Biochemist: The target is the divalent-cation tolerance protein CutA: MTVQDLVVVYATFPDKDLAREVGRAAVEARLAACVNILPMAFSIYAWEGEVHDADETVAIFKTRTVQVDALMAEIIRLHPYDVPGMVALPVVAAPENYADWIRFETGAPFPPPPPVEEPPED

The starting nanobody is: QVQLVESGGGLVQAGGSLRLSCAASGFTGTFNLTRWYRQAPGKEREWVAAIIEKGGSTYYADSVKGRFTISRDNAKNTVYLQMNSLKPEDTAVYYCNVLVSKNSPSDEEYWGQGTQVTVSA

Co-folded model of the target and the binder:
Amino acid sequence: MTVQDLVVVYATFPDKDLAREVGRAAVEARLAACVNILPMAFSIYAWEGEVHDADETVAIFKTRTVQVDALMAEIIRLHPYDVPGMVALPVVAAPENYADWIRFETGAPFPPPPPVEEPPED
Amino acid sequence: QVQLVESGGGLVQAGGSLRLSCAASGFTGTFNLTRWYRQAPGKEREWVAAIIEKGGSTYYADSVKGRFTISRDNAKNTVYLQMNSLKPEDTAVYYCNVLVSKNSPSDEEYWGQGTQVTVSA
Repeated sequence: MTVQDLVVVYATFPDKDLAREVGRAAVEARLAACVNILPMAFSIYAWEGEVHDADETVAIFKTRTVQVDALMAEIIRLHPYDVPGMVALPVVAAPENYADWIRFETGAPFPPPPPVEEPPED
Repeated sequence: QVQLVESGGGLVQAGGSLRLSCAASGFTGTFNLTRWYRQAPGKEREWVAAIIEKGGSTYYADSVKGRFTISRDNAKNTVYLQMNSLKPEDTAVYYCNVLVSKNSPSDEEYWGQGTQVTVSA
């Protein structure tokens, strides 16, 4: 089964509180079905000829490929950095009901998933 | 040498208002990200609010949404925290924090010394 219409956007933030607020905004705008926030990452990176380290927060957004440009633009707009650390990654597989949930929550013309007792997990 | 000085704290009755200021000296540019934190005795420091210079976006912790407003006066290089409808649980030392880097987590980060806010029942 193909999920070529699904993408994960991986983004870094200076702290978990900003990541939560930006993540909330993206989900509320239906630019992403969910965001997972990993509150602590140790980043090691090269910048201006030196190697640096810092504590950062990782946010992982799940969305449809057609939403990626709008999602990235909104993250950039809300992000303190001019060039946020951010990449889009293709999804190679997902359970069908989870994939359909992502499609529905981001405005795809798919029928809603059948009712369940509780929402799908992120 | 960048220095941050918080002011505007004090004693206030529940339901009252205070406006905190975070003024910078030794730096004439703009700060990229300004955050307010608070720490009550015996508790961990917690985030309260943030303002981004780019676009002026503001963010708030759930515990203060609708009551607190963060704003910036670029001409004075000062960030404000307007605190309305204060509660005894808002009692804490309030700190401002400034991040000046625009492109890197290896940031010039500065902390103020804090200003006491005490809200009596």

Structural biologist: All structures and binding outcomes here are predicted rather than measured.

Biochemist: Numbering each chain sequentially, what do Lys54Tyr, Ser101Arg and Asp107Ile do to the nanobody?

Structural biologist: Predicted binding is greatly reduced, with no reliable pose. Originally, Lys54 in CDR2 hydrogen-bonds to the target backbone at Ile76, His79 and Tyr81, while Asp107 bonds to target Tyr81 and Ser101 grazes it. Losing those polar anchors may be the cost.

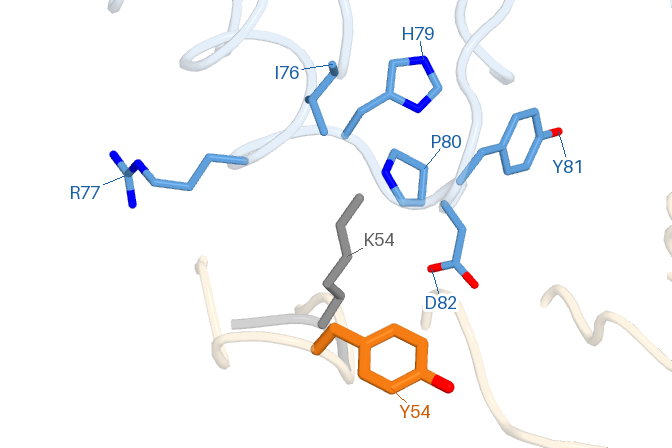
Lys54Tyr is overlaid on the earlier pose near target Ile76, His79 and Tyr81, with the old side chain gray, the new orange and the target's residues blue. These views use one predicted model apiece and draw its polar contacts as dashes; a bond that most other predictions lack is treated as absent in the text.

Biochemist: What about Lys54Arg, Ser104Ala and Pro105Gly?

Structural biologist: This variant ranks far worse and cannot be placed confidently. Alanine cannot keep Ser104's hydrogen bond to target Tyr45, and glycine removes the proline ring resting on target Tyr45, Ala54, Glu56 and Tyr81, possibly loosening CDR3.

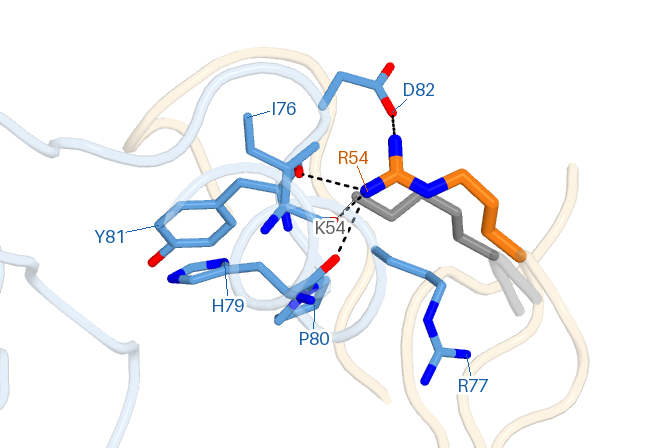
Lys54Arg is shown near target Ile76, His79 and Tyr81.

Biochemist: And Asn32Leu, Ser104Leu and Ser106Trp?

Structural biologist: Computed binding goes down, and the pose is uncertain. Asn32 has little contact to lose, but both serines hydrogen-bond to target Tyr45, and Ser106 also to target His52. Their bulky replacements lack hydroxyls, which may matter.

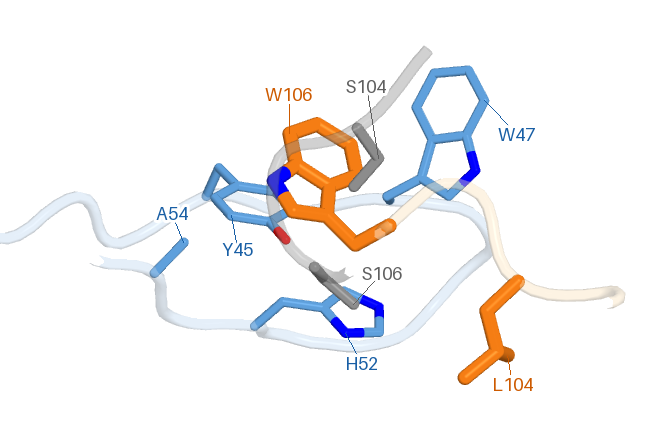
Ser106Trp and Ser104Leu appear beside target Tyr45, Trp47 and His52.

Biochemist: How do Ser101Thr, Asn103Pro and Ser106Leu fare?

Structural biologist: The modelled interaction gets much weaker, leaving no dependable pose. Proline may constrain the loop where Asn103 lies against target Trp47, and leucine cannot supply Ser106's side-chain hydrogen bonding.

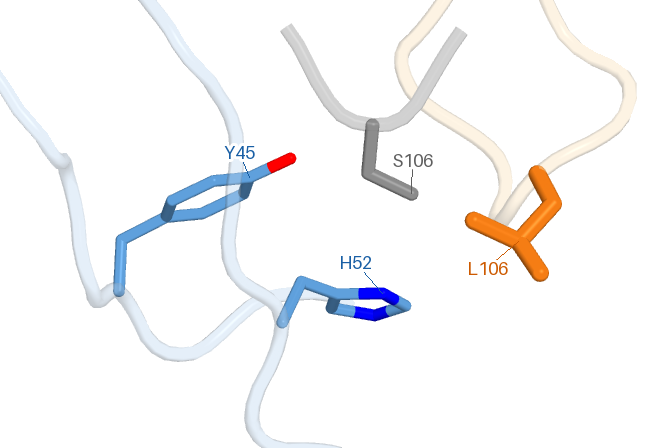
Ser106Leu is overlaid on the earlier pose beside target Tyr45 and His52.

Biochemist: What happens with Leu33Met, Ile52Asn and Lys102Arg?

Structural biologist: Predicted binding is sharply reduced, and placement is again unreliable. Leu33 and Ile52 originally cover target Pro80, while Lys102 pairs with the backbone of target Asp82. Polar asparagine may suit that proline surface poorly.

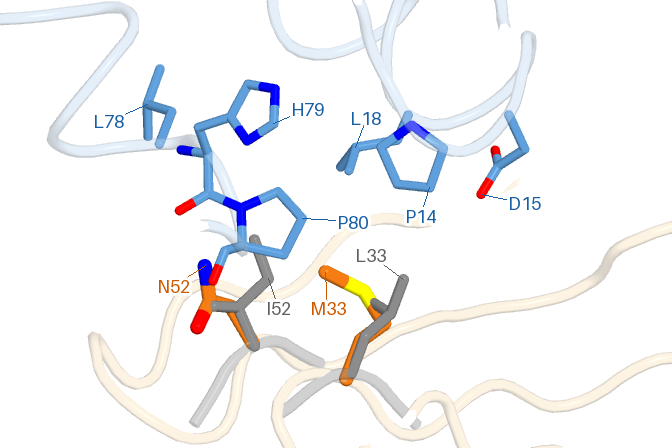
Leu33Met and Ile52Asn are overlaid on the earlier pose near target Pro14 and Pro80.

Biochemist: And Tyr59Met, Asn103Gly and Ser104Met?

Structural biologist: Predicted binding is greatly improved, making this the parent sequence. Met104 trades serine's hydrogen bond for packing against target Trp47, which Gly103 now only brushes. Met59 keeps contact with target Glu21 and Leu78 but loses tyrosine's hydrogen bond. In the nanobody framework, Tyr37 gains a bond to target Asp17, while Lys65 loses its salt bridge to target Glu21. Flexible methionine suits an aromatic face, though no substitution is isolated here.

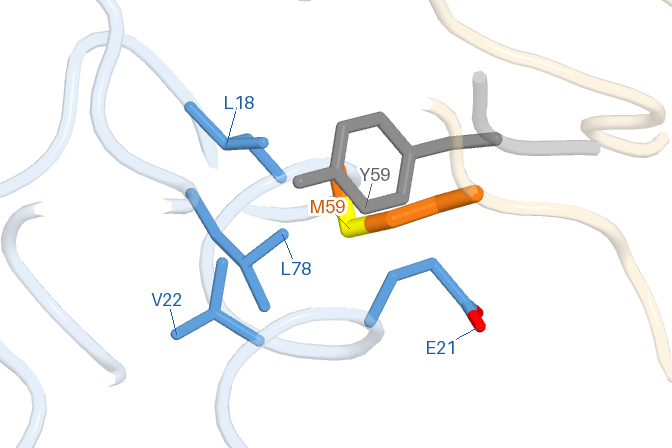
Tyr59Met is shown with target Leu18, Glu21 and Leu78.

Biochemist: From that parent, what about Asn32Thr, Met59Tyr and Asp107Gly?

Structural biologist: Predicted binding is essentially unchanged, so the parent stays. Tyr59 regains its bond to the backbone of target Leu78 and Thr32 adds contact with target Pro80, but Gly107 gives up a hydrogen bond to target Tyr81. These may cancel.

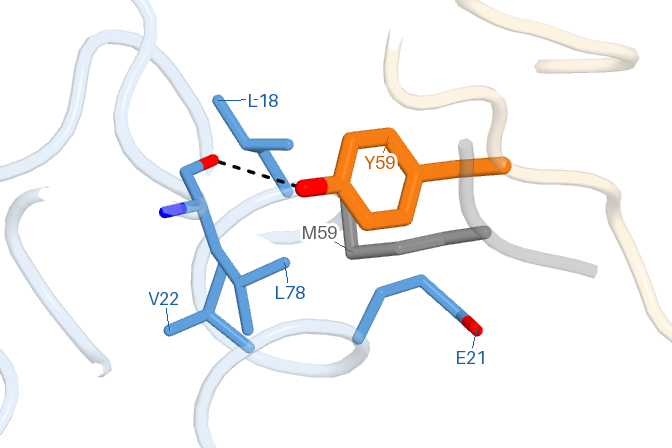
Met59Tyr is shown with target Leu18, Glu21 and Leu78.

Biochemist: What do Asn32His, Arg35Pro and Gly103Thr give?

Structural biologist: Computed binding goes down steeply, without a trustworthy pose. Proline removes Arg35's salt bridge to target Asp15 and could also distort the nanobody's strand.

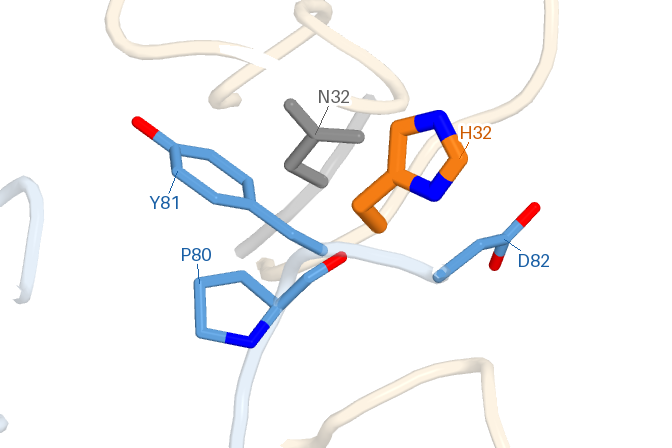
Asn32His appears near target Pro80, Tyr81 and Asp82.

Biochemist: And Ser57Gln, Leu99Met and Ser106Tyr?

Structural biologist: That ranks worse. Gln57 replaces a hydrogen bond to the backbone of target Arg77 with packing, and Tyr106 loses serine's bond to target Tyr45. Met99 still meets target Pro14, so the lost bonds seem the likelier cause.

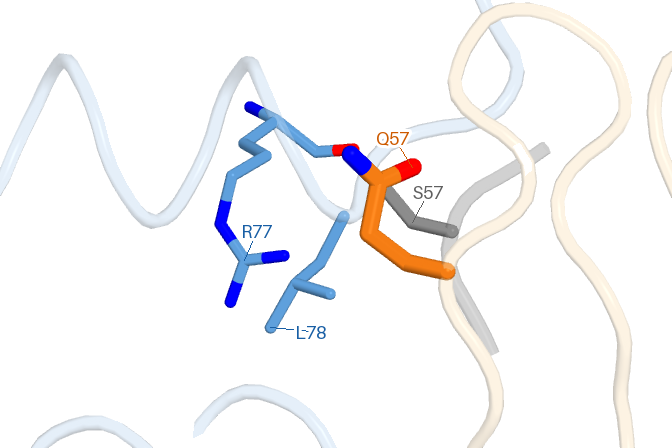
Ser57Gln is drawn beside target Arg77 and Leu78.

Biochemist: How about Asn32Trp, Pro105Val and Asp107Trp?

Structural biologist: It ranks about level with the parent, which is kept. Trp32 lies against target Pro80 and Tyr81, and Val105 against target Tyr45, Glu56 and Tyr81. Trp107 reaches target Pro14 but loses the Tyr81 hydrogen bond, so the added bulk brings no net gain.

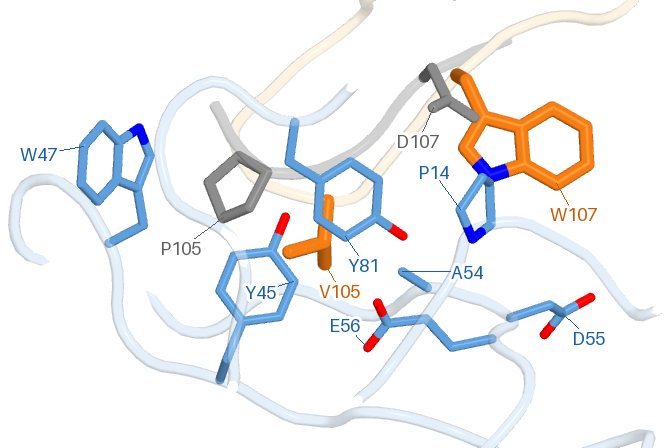
Pro105Val and Asp107Trp appear among target Pro14, Tyr45, Glu56 and Tyr81.

Biochemist: What about Thr30Arg, Leu99Ile and Pro105Ala?

Structural biologist: The modelled interaction gets stronger, and this becomes the parent sequence. Arg30 forms a salt bridge with target Asp82, where threonine has no steady contact. Ile99 stays on target Pro14, and position 105 shifts from target Trp47 and Tyr81 to Tyr45. Nanobody Asn32 and Leu33 also engage target Pro80. Either charge pairing or a better fit could contribute.

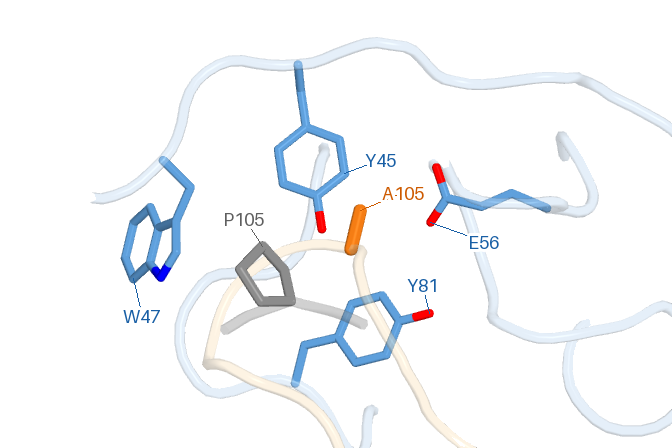
Pro105Ala is shown with target Tyr45, Trp47 and Tyr81.

Biochemist: And Asn32Phe, Gly103Leu and Ala105Met?

Structural biologist: Predicted binding is much reduced. Phe32 loses asparagine's bond to the backbone of target Pro80, and Leu103 loses the backbone bonds glycine makes in this parent to target Asp82 and Val83. Glycine may permit a loop shape that leucine resists. Met105's added contact with target Trp47 does not compensate.

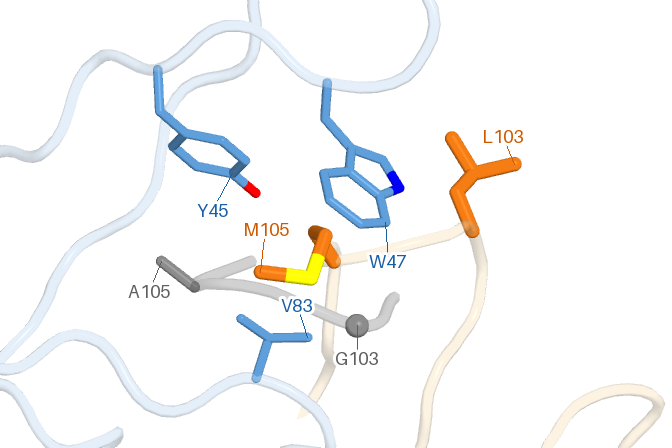
Ala105Met and Gly103Leu appear near target Tyr45, Trp47 and Val83, with the old binder overlaid on the new pose.

Biochemist: What do Ile52Asn and Glu53Leu do?

Structural biologist: The variant ranks far worse. Asn52 bonds to the backbone of target Leu78 instead of packing against that residue, and nanobody Lys102 and Gly103 lose backbone bonds. Position 53 has no steady contact either way, which suggests the lost hydrophobic packing matters.

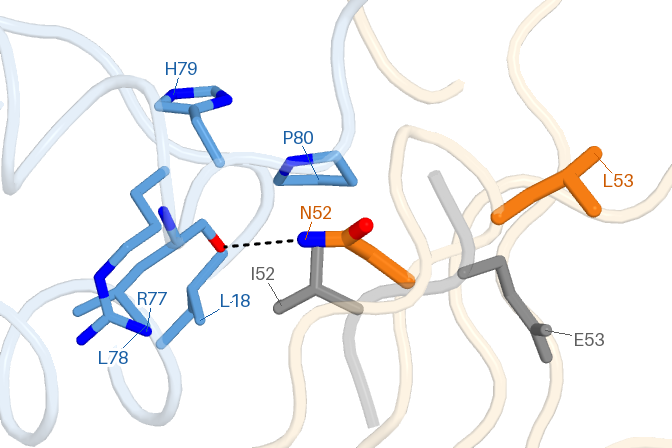
Ile52Asn and Glu53Leu are drawn with target Leu78 and Pro80.

Biochemist: And Ile52Asn with Ser106Arg?

Structural biologist: Computed binding goes down. Asn52 bonds to the target backbone from Arg77 to His79, and Arg106's backbone to target Tyr81. However, isoleucine's packing disappears, as does nanobody Ser57's bond to target Arg77.

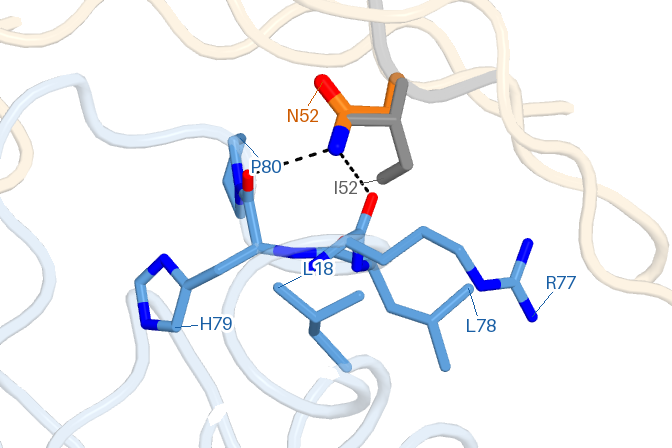
Ile52Asn is shown beside target Arg77, Leu78 and His79.

Biochemist: And Ser106Arg with Asp107Gly?

Structural biologist: Computed binding goes up, giving a new parent sequence. Where serine only skims target Ala54, Arg106 lies along target Pro14 and Glu56, bonds to Pro14's backbone, and uses its own backbone to bond to target Glu56 and Tyr81. Nanobody Gly103's backbone bonds are lost. Position 107 has no steady contact before or after, but glycine may help the long arginine settle.

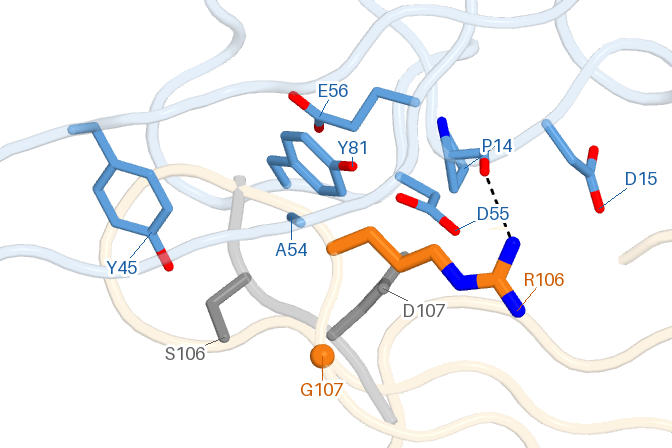
Ser106Arg and Asp107Gly appear near target Pro14, Glu56 and Tyr81.

Biochemist: How do Ile52Asn and Gly55Ser fare?

Structural biologist: The modelled interaction gets far weaker. Asn52 exchanges packing on target Leu78 for a bond to the backbone of target His79, while Ser55 hardly reaches target Arg77. Hydrogen bonding again seems a poor replacement.

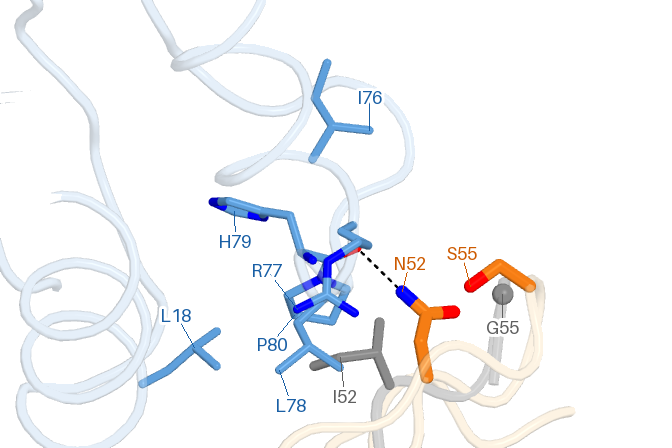
Ile52Asn and Gly55Ser are shown with target Arg77, Leu78 and His79.

Biochemist: What about Ile52Asn and Met104Pro?

Structural biologist: Predicted binding is heavily reduced. Asn52 again swaps packing for bonds to the target backbone. Met104 spans target Tyr45, Trp47 and Val83, whereas proline keeps only Trp47, and nanobody Lys102 and Ala105 also lose their contacts with target Tyr45.

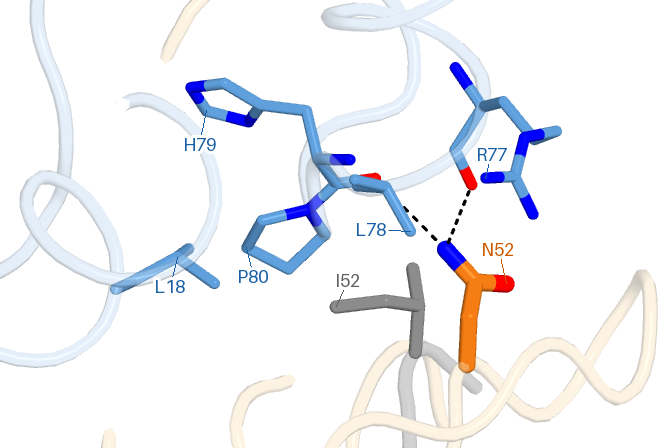
Ile52Asn is drawn near target Arg77, Leu78 and His79.

Biochemist: Which design is best overall?

Structural biologist: The one carrying Thr30Arg, Tyr59Met, Leu99Ile, Asn103Gly, Ser104Met, Pro105Ala, Ser106Arg and Asp107Gly. It ranks far better than the start and has a confidently predicted interface: QVQLVESGGGLVQAGGSLRLSCAASGFTGRFNLTRWYRQAPGKEREWVAAIIEKGGSTMYADSVKGRFTISRDNAKNTVYLQMNSLKPEDTAVYYCNVIVSKGMARGEEYWGQGTQVTVSA

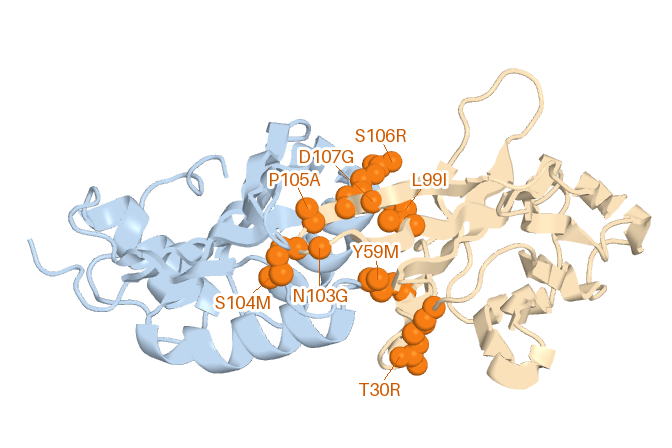
The whole final complex shows the target pale blue, the nanobody pale orange and the substituted side chains as orange spheres.

Biochemist: So what does CutA want from a binder?

Structural biologist: The predictions favor hydrophobic side chains at nanobody positions 33, 52, 59 and 99, covering target Pro14, Leu18, Leu78 and Pro80. Around them, nanobody Asn32, Lys54 and Ser57 hydrogen-bond to the target backbone, while Arg35 and Tyr37 meet target Asp15 and Asp17.

In CDR3, they favor Met104 against target Tyr45, Trp47 and Val83, a small Ala105, and Arg106 reaching target Pro14 and Glu56, flanked by glycines at 103 and 107. These gains come in groups, so individual credit is uncertain, and Arg30's salt bridge is not among the final contacts.

They disfavor variants that replace Lys54, put proline at 35, 103 or 104, or enlarge Gly103. Most consistently, every variant with Ile52Asn ranks worse, although it never appears alone. Keeping nonpolar cover on target Leu78 appears to count for more than adding hydrogen bonds there.